A minibinder for a STAS/SEC14 domain-containing protein

The target was a STAS/SEC14 domain-containing protein from Polyangium, or possibly one domain of it.

Target sequence: MRALWSPDMMDIEQKLTLEIGPHHARFFPPDLVRVRWVGTASAEVIDALFQWSDELVGDARYFVIADVTNLDAVGPATRKAAAADTRSIHIAGIAFVGASAYMRALMVLFTKALGLFYGEDKFRAAFFDEEAEALAWVNATRAELGPASQARPRARVTSG

Starting minibinder sequence: MRDDDDDDDEFAALFVRRYAERLRRLSRDERREVIRVLLEFVLADDGDGEEIDRLYRRLEREIDREFDR

Structure prediction before any mutation:
Amino acid sequence: MRALWSPDMMDIEQKLTLEIGPHHARFFPPDLVRVRWVGTASAEVIDALFQWSDELVGDARYFVIADVTNLDAVGPATRKAAAADTRSIHIAGIAFVGASAYMRALMVLFTKALGLFYGEDKFRAAFFDEEAEALAWVNATRAELGPASQARPRARVTSG
Amino acid sequence: MRDDDDDDDEFAALFVRRYAERLRRLSRDERREVIRVLLEFVLADDGDGEEIDRLYRRLEREIDREFDR
Repeated sequence: MRALWSPDMMDIEQKLTLEIGPHHARFFPPDLVRVRWVGTASAEVIDALFQWSDELVGDARYFVIADVTNLDAVGPATRKAAAADTRSIHIAGIAFVGASAYMRALMVLFTKALGLFYGEDKFRAAFFDEEAEALAWVNATRAELGPASQARPRARVTSG
Repeated sequence: MRDDDDDDDEFAALFVRRYAERLRRLSRDERREVIRVLLEFVLADDGDGEEIDRLYRRLEREIDREFDR
């Protein structure tokens, strides 16, 4: 027994964060992912974020706050990968923080496509200058959408 | 480029296979709108008319094939 060692607390904190190159993500149970993007978003990073988020939340839906203040580029290969990734169905809402005019225009197209697939009563997106406003929006949107924002992966289906 | 054509084939097949259930819920006009918005996203920096038409037709062929099954 290693009383001086608290691996479960440190393991929990390490599992709640993901760092891939300059990008940083943190999960806030039960249903919030915050991501800070820096530089170029690659298809590999998108895939890792989806995999990590799905493992933490399971098949329940969740919200994302995406700080894109320093996101410079999302290339064509990355956009194709994101467009074909149906794990986006697990996202109930995305709040973008600090988007440039170009990045906002790009993300509006992506989120419009998601809204057309899933229905505007089941998926929402919004843009803010500050993270505090994004968090307030997430809390309000969670209340409007109701039970879809509550993640309870009791009998998680892993058929894939 | 030939690599672009292979990537377009892979993207179209994967997209239609992954989204088949949701695409079936949409009318034909709604599916065309979703595809148009999606292509604007995918080709935002670099889509000329020929690239857009090519990928659009490939997606339509994949959708038709999937829905005939």

All structures here were computed, and the effects on binding are estimates that have not been tested by experiment.

The first candidate put serine in place of the binder's Arg2, alanine in place of Arg22 and leucine in place of Val34, and was expected to weaken the complex. It could not be placed reliably on the target. Arg2 had made no lasting contact, but Arg22, in the first helix, had lain against the target's Ile89, Phe117 and Tyr118, and Val34, in the second, against Leu116 and Phe117. Alanine may have been too short to cover that surface, though the effects could not be separated.

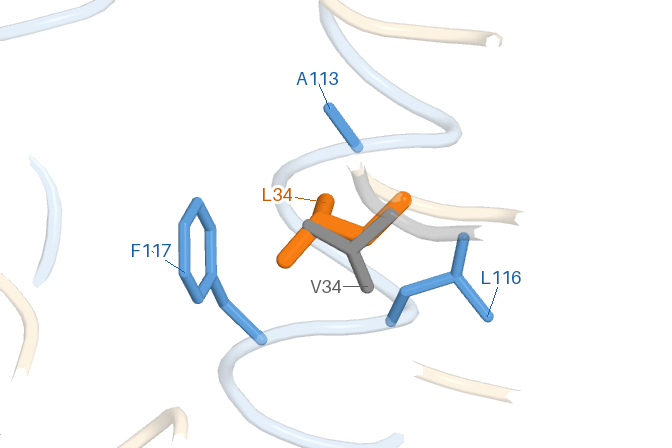
Leucine in place of Val34 near the target's Ala113, Leu116 and Phe117, with the old side chain gray, the new one orange and target residues blue. Here and below, any dashes link polar atoms that lie close in one sampled model; the description keeps to bonds found in a majority of the models.

Swapped into the running best, still the starting design, glutamate in place of Asp8, methionine in place of Tyr19 and tyrosine in place of Glu33 severely impaired predicted binding. No dependable pose emerged. Asp8 had formed a salt bridge with the target's Lys80, and Glu33 had rested on its Leu116. Tyr19 had hydrogen-bonded to the target's Ala83 backbone while touching Ala84, Thr86 and Phe117. Methionine has no comparable donor group, which may have contributed.

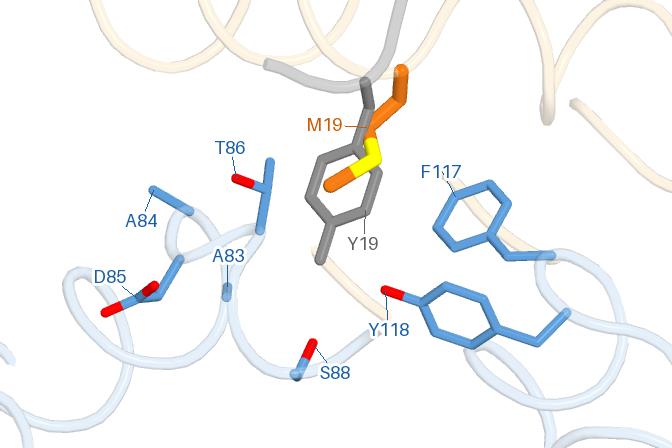
Methionine in place of Tyr19, with target residues including Ala83, Ala84, Thr86 and Phe117.

Asparagine in place of Asp7, phenylalanine in place of Leu38 and leucine in place of Val42 appeared to compromise modeled binding badly. Asp7 had only grazed the target's Lys80. In the second helix, Leu38 had met the target's Ala83, while Val42 had leaned on Lys80 and made a backbone hydrogen bond to Arg79. Enlarging both might have pushed the helix away, but the pose was too uncertain to tell.

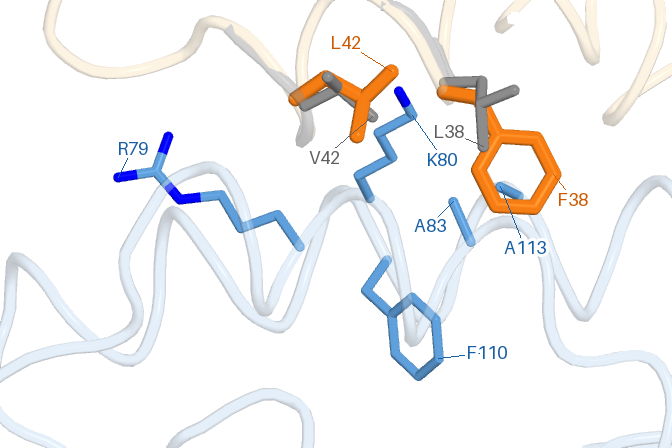
Leucine in place of Val42 and phenylalanine in place of Leu38, near the target's Arg79, Lys80 and Ala83.

A candidate with asparagine in place of Asp8, tyrosine in place of Arg22 and arginine in place of Leu43 had greatly reduced predicted affinity. Its position on the target was unresolved. It gave up the charge that had paired with the target's Lys80, set a rigid ring where a flexible chain had lain along Ile89, Phe117 and Tyr118, and added positive charge where leucine had brushed Arg79. Any of these could have been responsible.

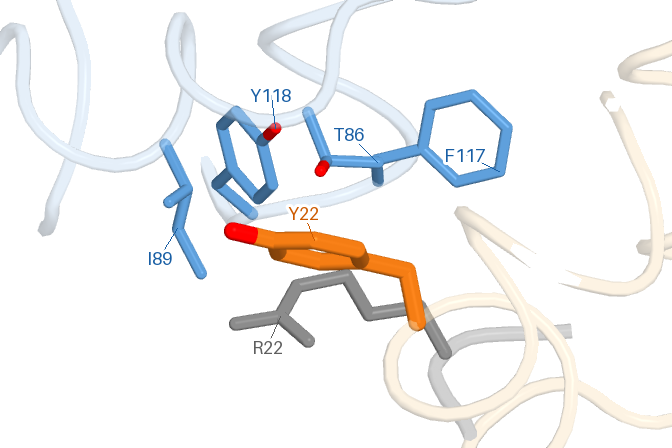
Tyrosine in place of Arg22, overlaid on the earlier pose beside the target's Thr86, Ile89, Phe117 and Tyr118.

Methionine in place of Leu23, on its own, was expected to weaken the complex. Leu23, late in the first helix, had sat against the target's Phe117, and the candidate had no trustworthy pose. Both side chains are hydrophobic, so leucine's branched, less flexible shape may have suited the ring better.

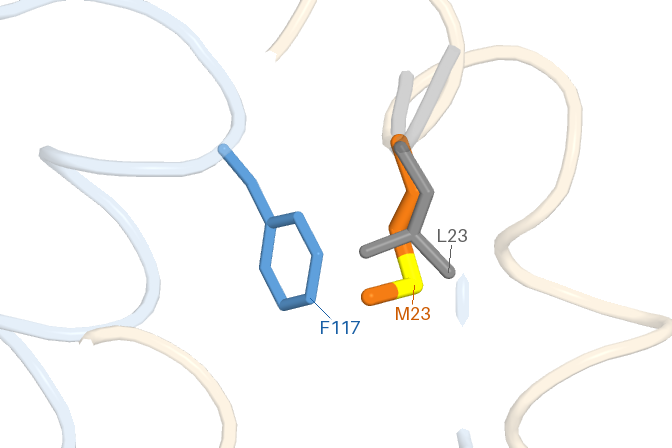
Methionine in place of Leu23 beside the target's Phe117.

Introduced into the running best, lysine in place of Leu14, valine in place of Tyr19 and arginine in place of Glu33 sharply impaired computed binding. The binding mode became uncertain. Leu14 had covered the target's Ala84, a small nonpolar surface that offers a charge nothing. Valine could not supply Tyr19's reach or its side-chain hydrogen bond, and position 33, beside the target's Leu116, had its charge reversed. Each was a plausible cost.

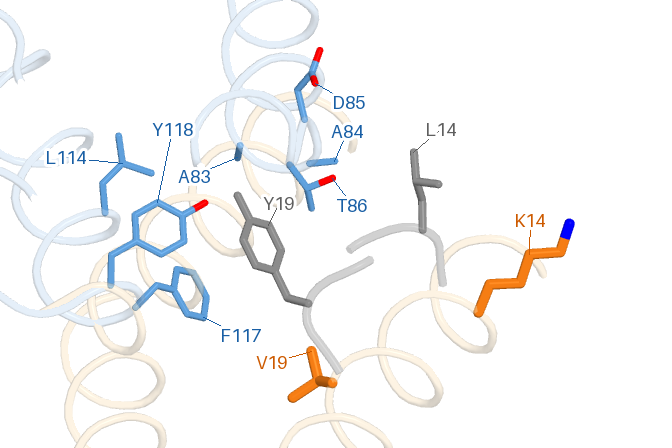
Valine in place of Tyr19 and lysine in place of Leu14, overlaid on the earlier pose near the target's Ala83, Ala84, Thr86 and Phe117.

Valine in place of Phe41 appeared to be very damaging to modeled binding, and left no convincing pose. This ring on the second helix had nestled among the target's Arg79, Ala83, Leu106, Leu109 and Phe110, while its backbone hydrogen-bonded to Arg79. Valine presumably left much of that largely hydrophobic pocket empty.

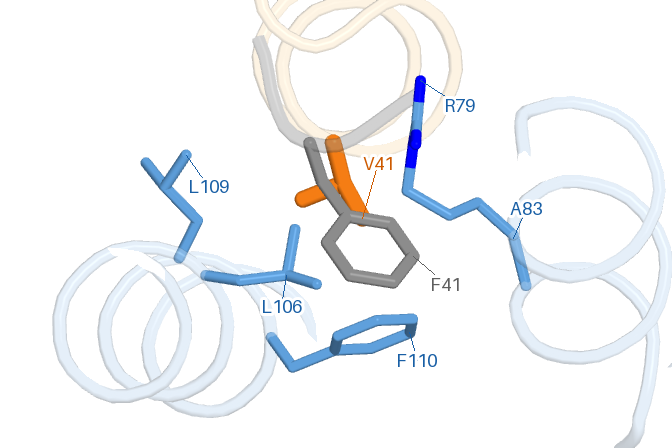
Valine in place of Phe41 among the target's Arg79, Ala83, Leu106, Leu109 and Phe110.

The combination of glutamate in place of Asp8, isoleucine in place of Val37 and tyrosine in place of Phe41 cut predicted affinity steeply. These were conservative replacements, yet the candidate could not be positioned with confidence. They lengthened the partner of the target's Lys80, added bulk against Leu109, Lys112 and Ala113, and put a hydroxyl on the ring that had filled the pocket. Burying that hydroxyl may have been costly, but it was not tested alone.

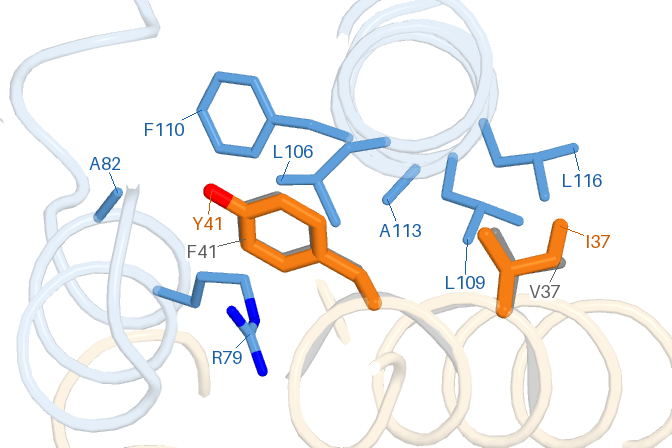
Tyrosine in place of Phe41 and isoleucine in place of Val37, with target residues including Leu106, Leu109, Phe110 and Ala113.

Leucine in place of Glu33 was expected to weaken the complex greatly, and no clear pose was found. Glu33 had rested on the target's Leu116, which might seem to invite a hydrophobic partner, so that contact did not explain the result. The acid may have mattered because the target's positively charged Lys112 lay nearby.

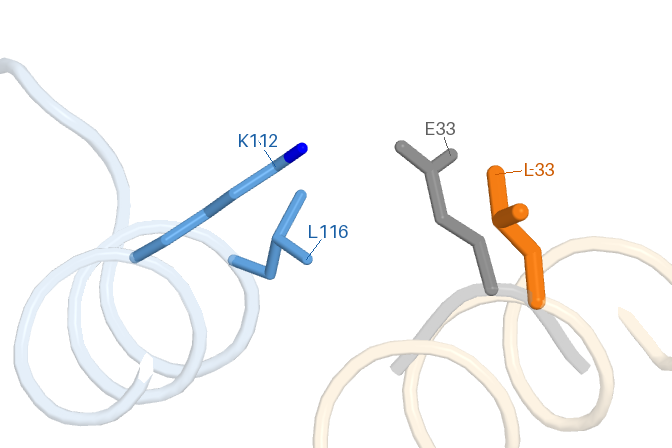
Leucine in place of Glu33, overlaid on the earlier pose with the target's Lys112 and Leu116.

Placed in the running best, leucine in place of Arg22, arginine in place of Phe41 and leucine in place of Val42 heavily impaired predicted binding. The candidate settled into no reliable arrangement. Arginine was the likeliest culprit, since it offered a charge to a hydrophobic pocket bordered by the target's own Arg79. The other replacements, facing the target's Phe117 and Lys80 respectively, could also have contributed.

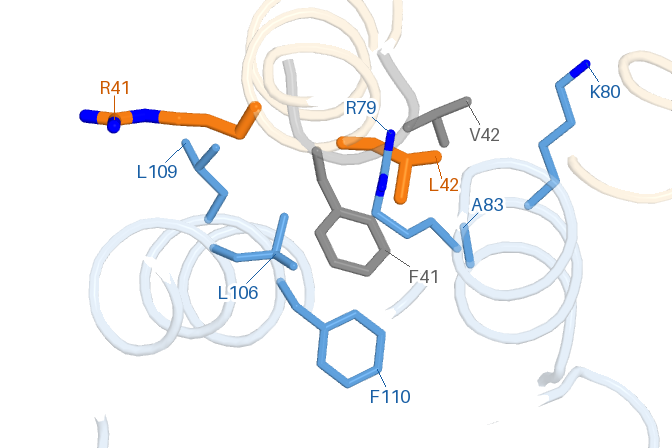
Arginine in place of Phe41 and leucine in place of Val42, overlaid on the earlier pose near the target's Arg79, Lys80, Leu106 and Phe110.

Asparagine in place of Asp8, this time alone, appeared to boost modeled binding greatly, and this candidate became the running best. The salt bridge to the target's Lys80 became a hydrogen bond. The binder's Tyr19 also lost its bond to the target's Ala83 backbone and now bonded to that of Asp85. These contacts did not account for so large a gain. Position 8 lay in a run of acidic residues, so removing a charge may have eased repulsion within the first helix. The earlier candidate carrying this asparagine had probably suffered from its other replacements.

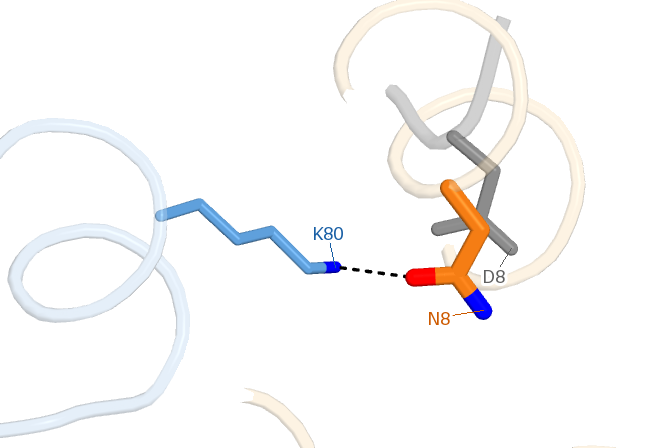
Asparagine in place of Asp8 beside the target's Lys80.

With Asn8 carried forward, phenylalanine in place of Tyr19, serine in place of Leu23 and methionine in place of Glu40 greatly reduced predicted affinity. The pose became uncertain. Phenylalanine lacked the hydroxyl available for bonding to the target's Asp85 backbone, and serine offered little to Phe117, which Leu23 had covered. Glu40 had lain on the target's Leu109. The loss could not be pinned on one replacement.

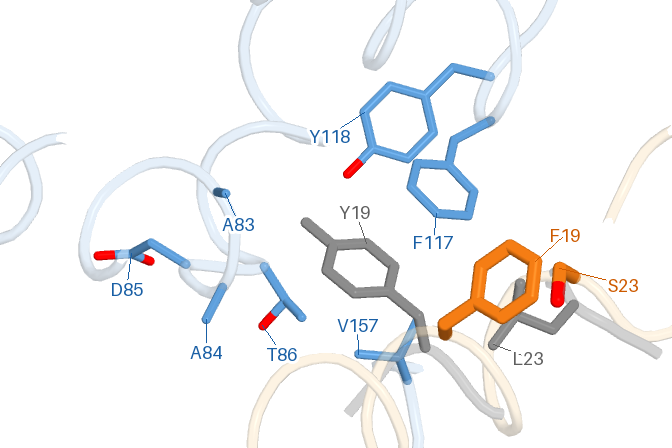
Phenylalanine in place of Tyr19 and serine in place of Leu23, overlaid on the earlier pose near the target's Asp85, Phe117 and Tyr118.

Alanine in place of Phe15 was expected to leave the complex much weaker. Phe15, midway along the first helix, had touched the target's Phe117, and without it the binder had no well-defined position. A methyl group probably could neither reach that ring nor fill the space between the binder's helices and the target.

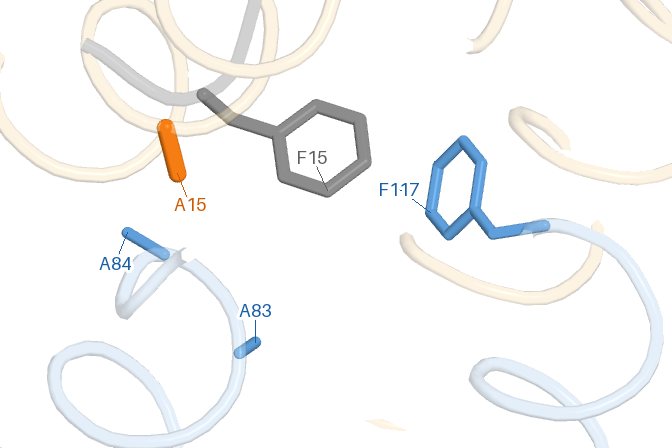
Alanine in place of Phe15, overlaid on the earlier pose with the target's Ala83, Ala84 and Phe117.

Built into the running best, leucine in place of Glu40, tyrosine in place of Phe41 and tyrosine in place of Leu43 strongly impaired computed binding. Yet Leu40 still met the target's Leu109, Tyr41 kept the pocket contacts and the backbone bond to Arg79, and Tyr43 skimmed Arg79 as leucine had. The binder's Tyr19 even regained its bond to the target's Ala83 backbone. The contacts left the loss unexplained, though a hydroxyl in the pocket was again a suspect.

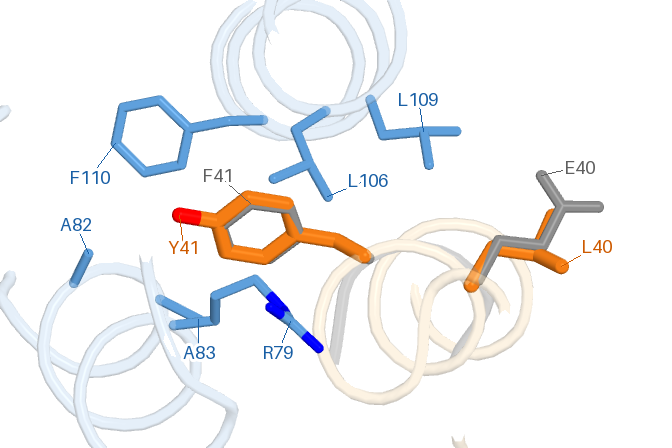
Tyrosine in place of Phe41 and leucine in place of Glu40, near the target's Arg79, Leu106, Leu109 and Phe110.

Asparagine in place of Arg18, lysine in place of Tyr19 and glutamine in place of Arg22 appeared to improve modeled binding, and the candidate became the running best. Asn18 preserved arginine's hydrogen bond to the target's Ala84 backbone and its contact with Thr86. Lys19 stayed against the target's Ala84 and Phe117, kept the bond to the Asp85 backbone and added hydrogen bonds to Ser88 and Tyr118, though it no longer touched Thr86. Gln22 retained the target's Phe117 and Tyr118 but lost Ile89, and the binder's Val34 gained contact with the target's Ala113. Lysine seemed well matched, with a nonpolar stem for the ring and an amine for nearby oxygens, but the gain belonged to all three replacements together.

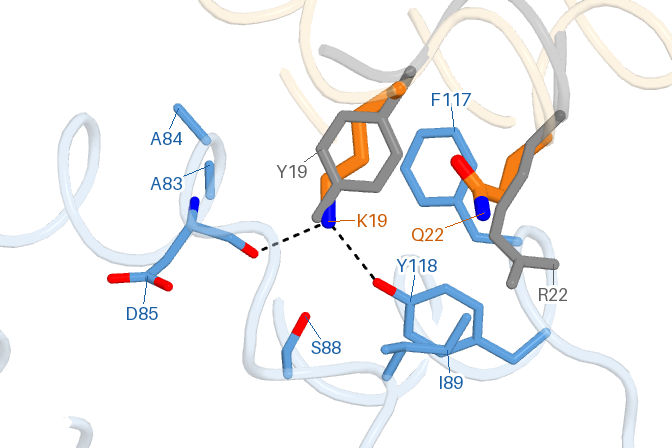
Lysine in place of Tyr19 and glutamine in place of Arg22, with target residues including Asp85, Ser88, Phe117 and Tyr118.

On that background, methionine in place of Leu26, leucine in place of Val34 and isoleucine in place of Val37 were roughly neutral for predicted affinity and were not kept. Met26, in the loop between the helices, lay more fully against the target's Leu116 and Phe117 than leucine had. Leu34 retained the target's Ala113, Leu116 and Phe117, while Ile37 kept Leu109 and Lys112 but lost Ala113. This surface seemed to tolerate slightly larger hydrophobic groups without rewarding them.

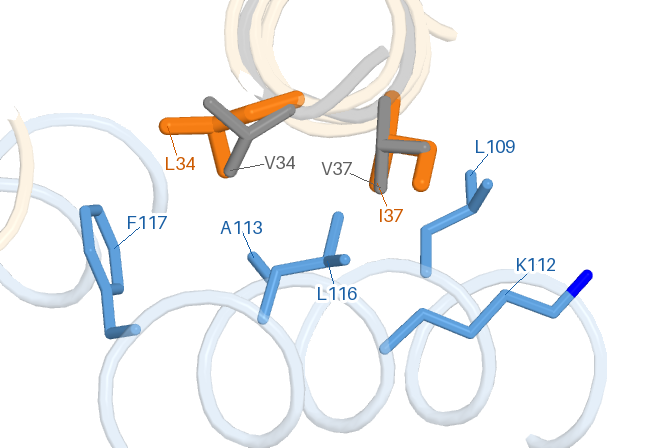
Isoleucine in place of Val37 and leucine in place of Val34, against the target's Leu109, Lys112, Ala113, Leu116 and Phe117.

Valine in place of Phe15 was expected to weaken the complex. In the running best, the ring had spanned the target's Ala83, Ala84 and Phe117, whereas valine reached only Ala84. The binder's Leu38 picked up contact with the target's Ala83, but the binder's Phe11 lost the target's Ala84. As with alanine, the side chain was apparently too small.

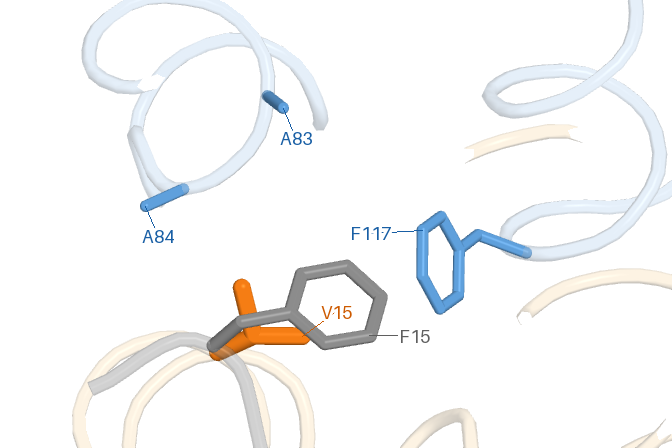
Valine in place of Phe15 near the target's Ala83, Ala84 and Phe117.

Swapped into the running best, glutamine in place of Glu30 left predicted binding about the same and was not kept. Neither side chain, early in the second helix, made steady contact with the target, so the charge there probably mattered little.

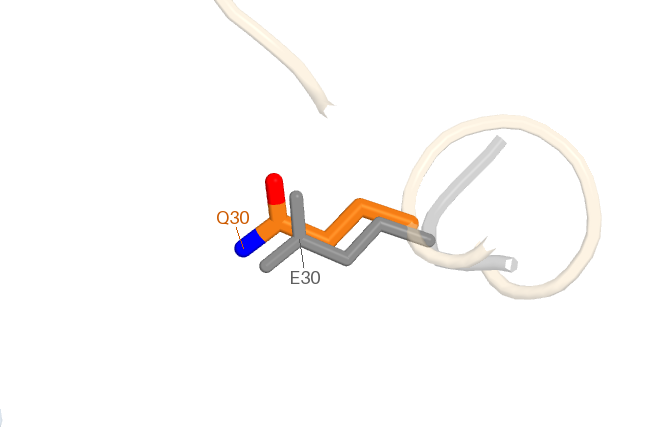
Glutamine in place of Glu30, with no target residue close enough to be drawn.

The best design overall carried Asn8, Asn18, Lys19 and Gln22. It was predicted to bind far better than the starting design, and its interface was modeled with confidence.

Final sequence: MRDDDDDNDEFAALFVRNKAEQLRRLSRDERREVIRVLLEFVLADDGDGEEIDRLYRRLEREIDREFDR

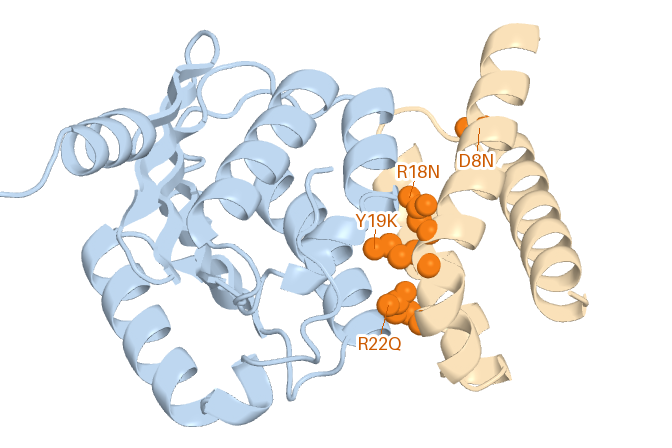
The final complex, with the target pale blue, the binder pale orange and the side chains that differ from the start as orange spheres.

The predictions favored a binder with a hydrophobic center spread over both helices. They called for phenylalanine at position 41, in the pocket lined by the target's Leu106, Leu109 and Phe110, and at position 15, across the target's Ala83, Ala84 and Phe117. Leucine was preferred to methionine at 23, and valine sufficed at 34 and 37. The binder's Phe11, Leu14, Glu40, Val42 and Asp45 also contacted the target, the last by hydrogen-bonding to its Tyr102, but none was tested alone.

Around that center, the predictions favored polar side chains: neutral asparagine at 8 for the target's Lys80, and Asn18, Lys19 and Gln22 as a set along the target's Ala84 to Ser88, Phe117 and Tyr118. They also favored keeping Glu33, which formed a salt bridge with the target's Lys112 in the final model. They argued against shrinking the ring at 15 or 41 and against leucine at 33. Less certainly, since these came only in combinations, they argued against a hydroxyl or charge at 41 and extra bulk at 38 and 42.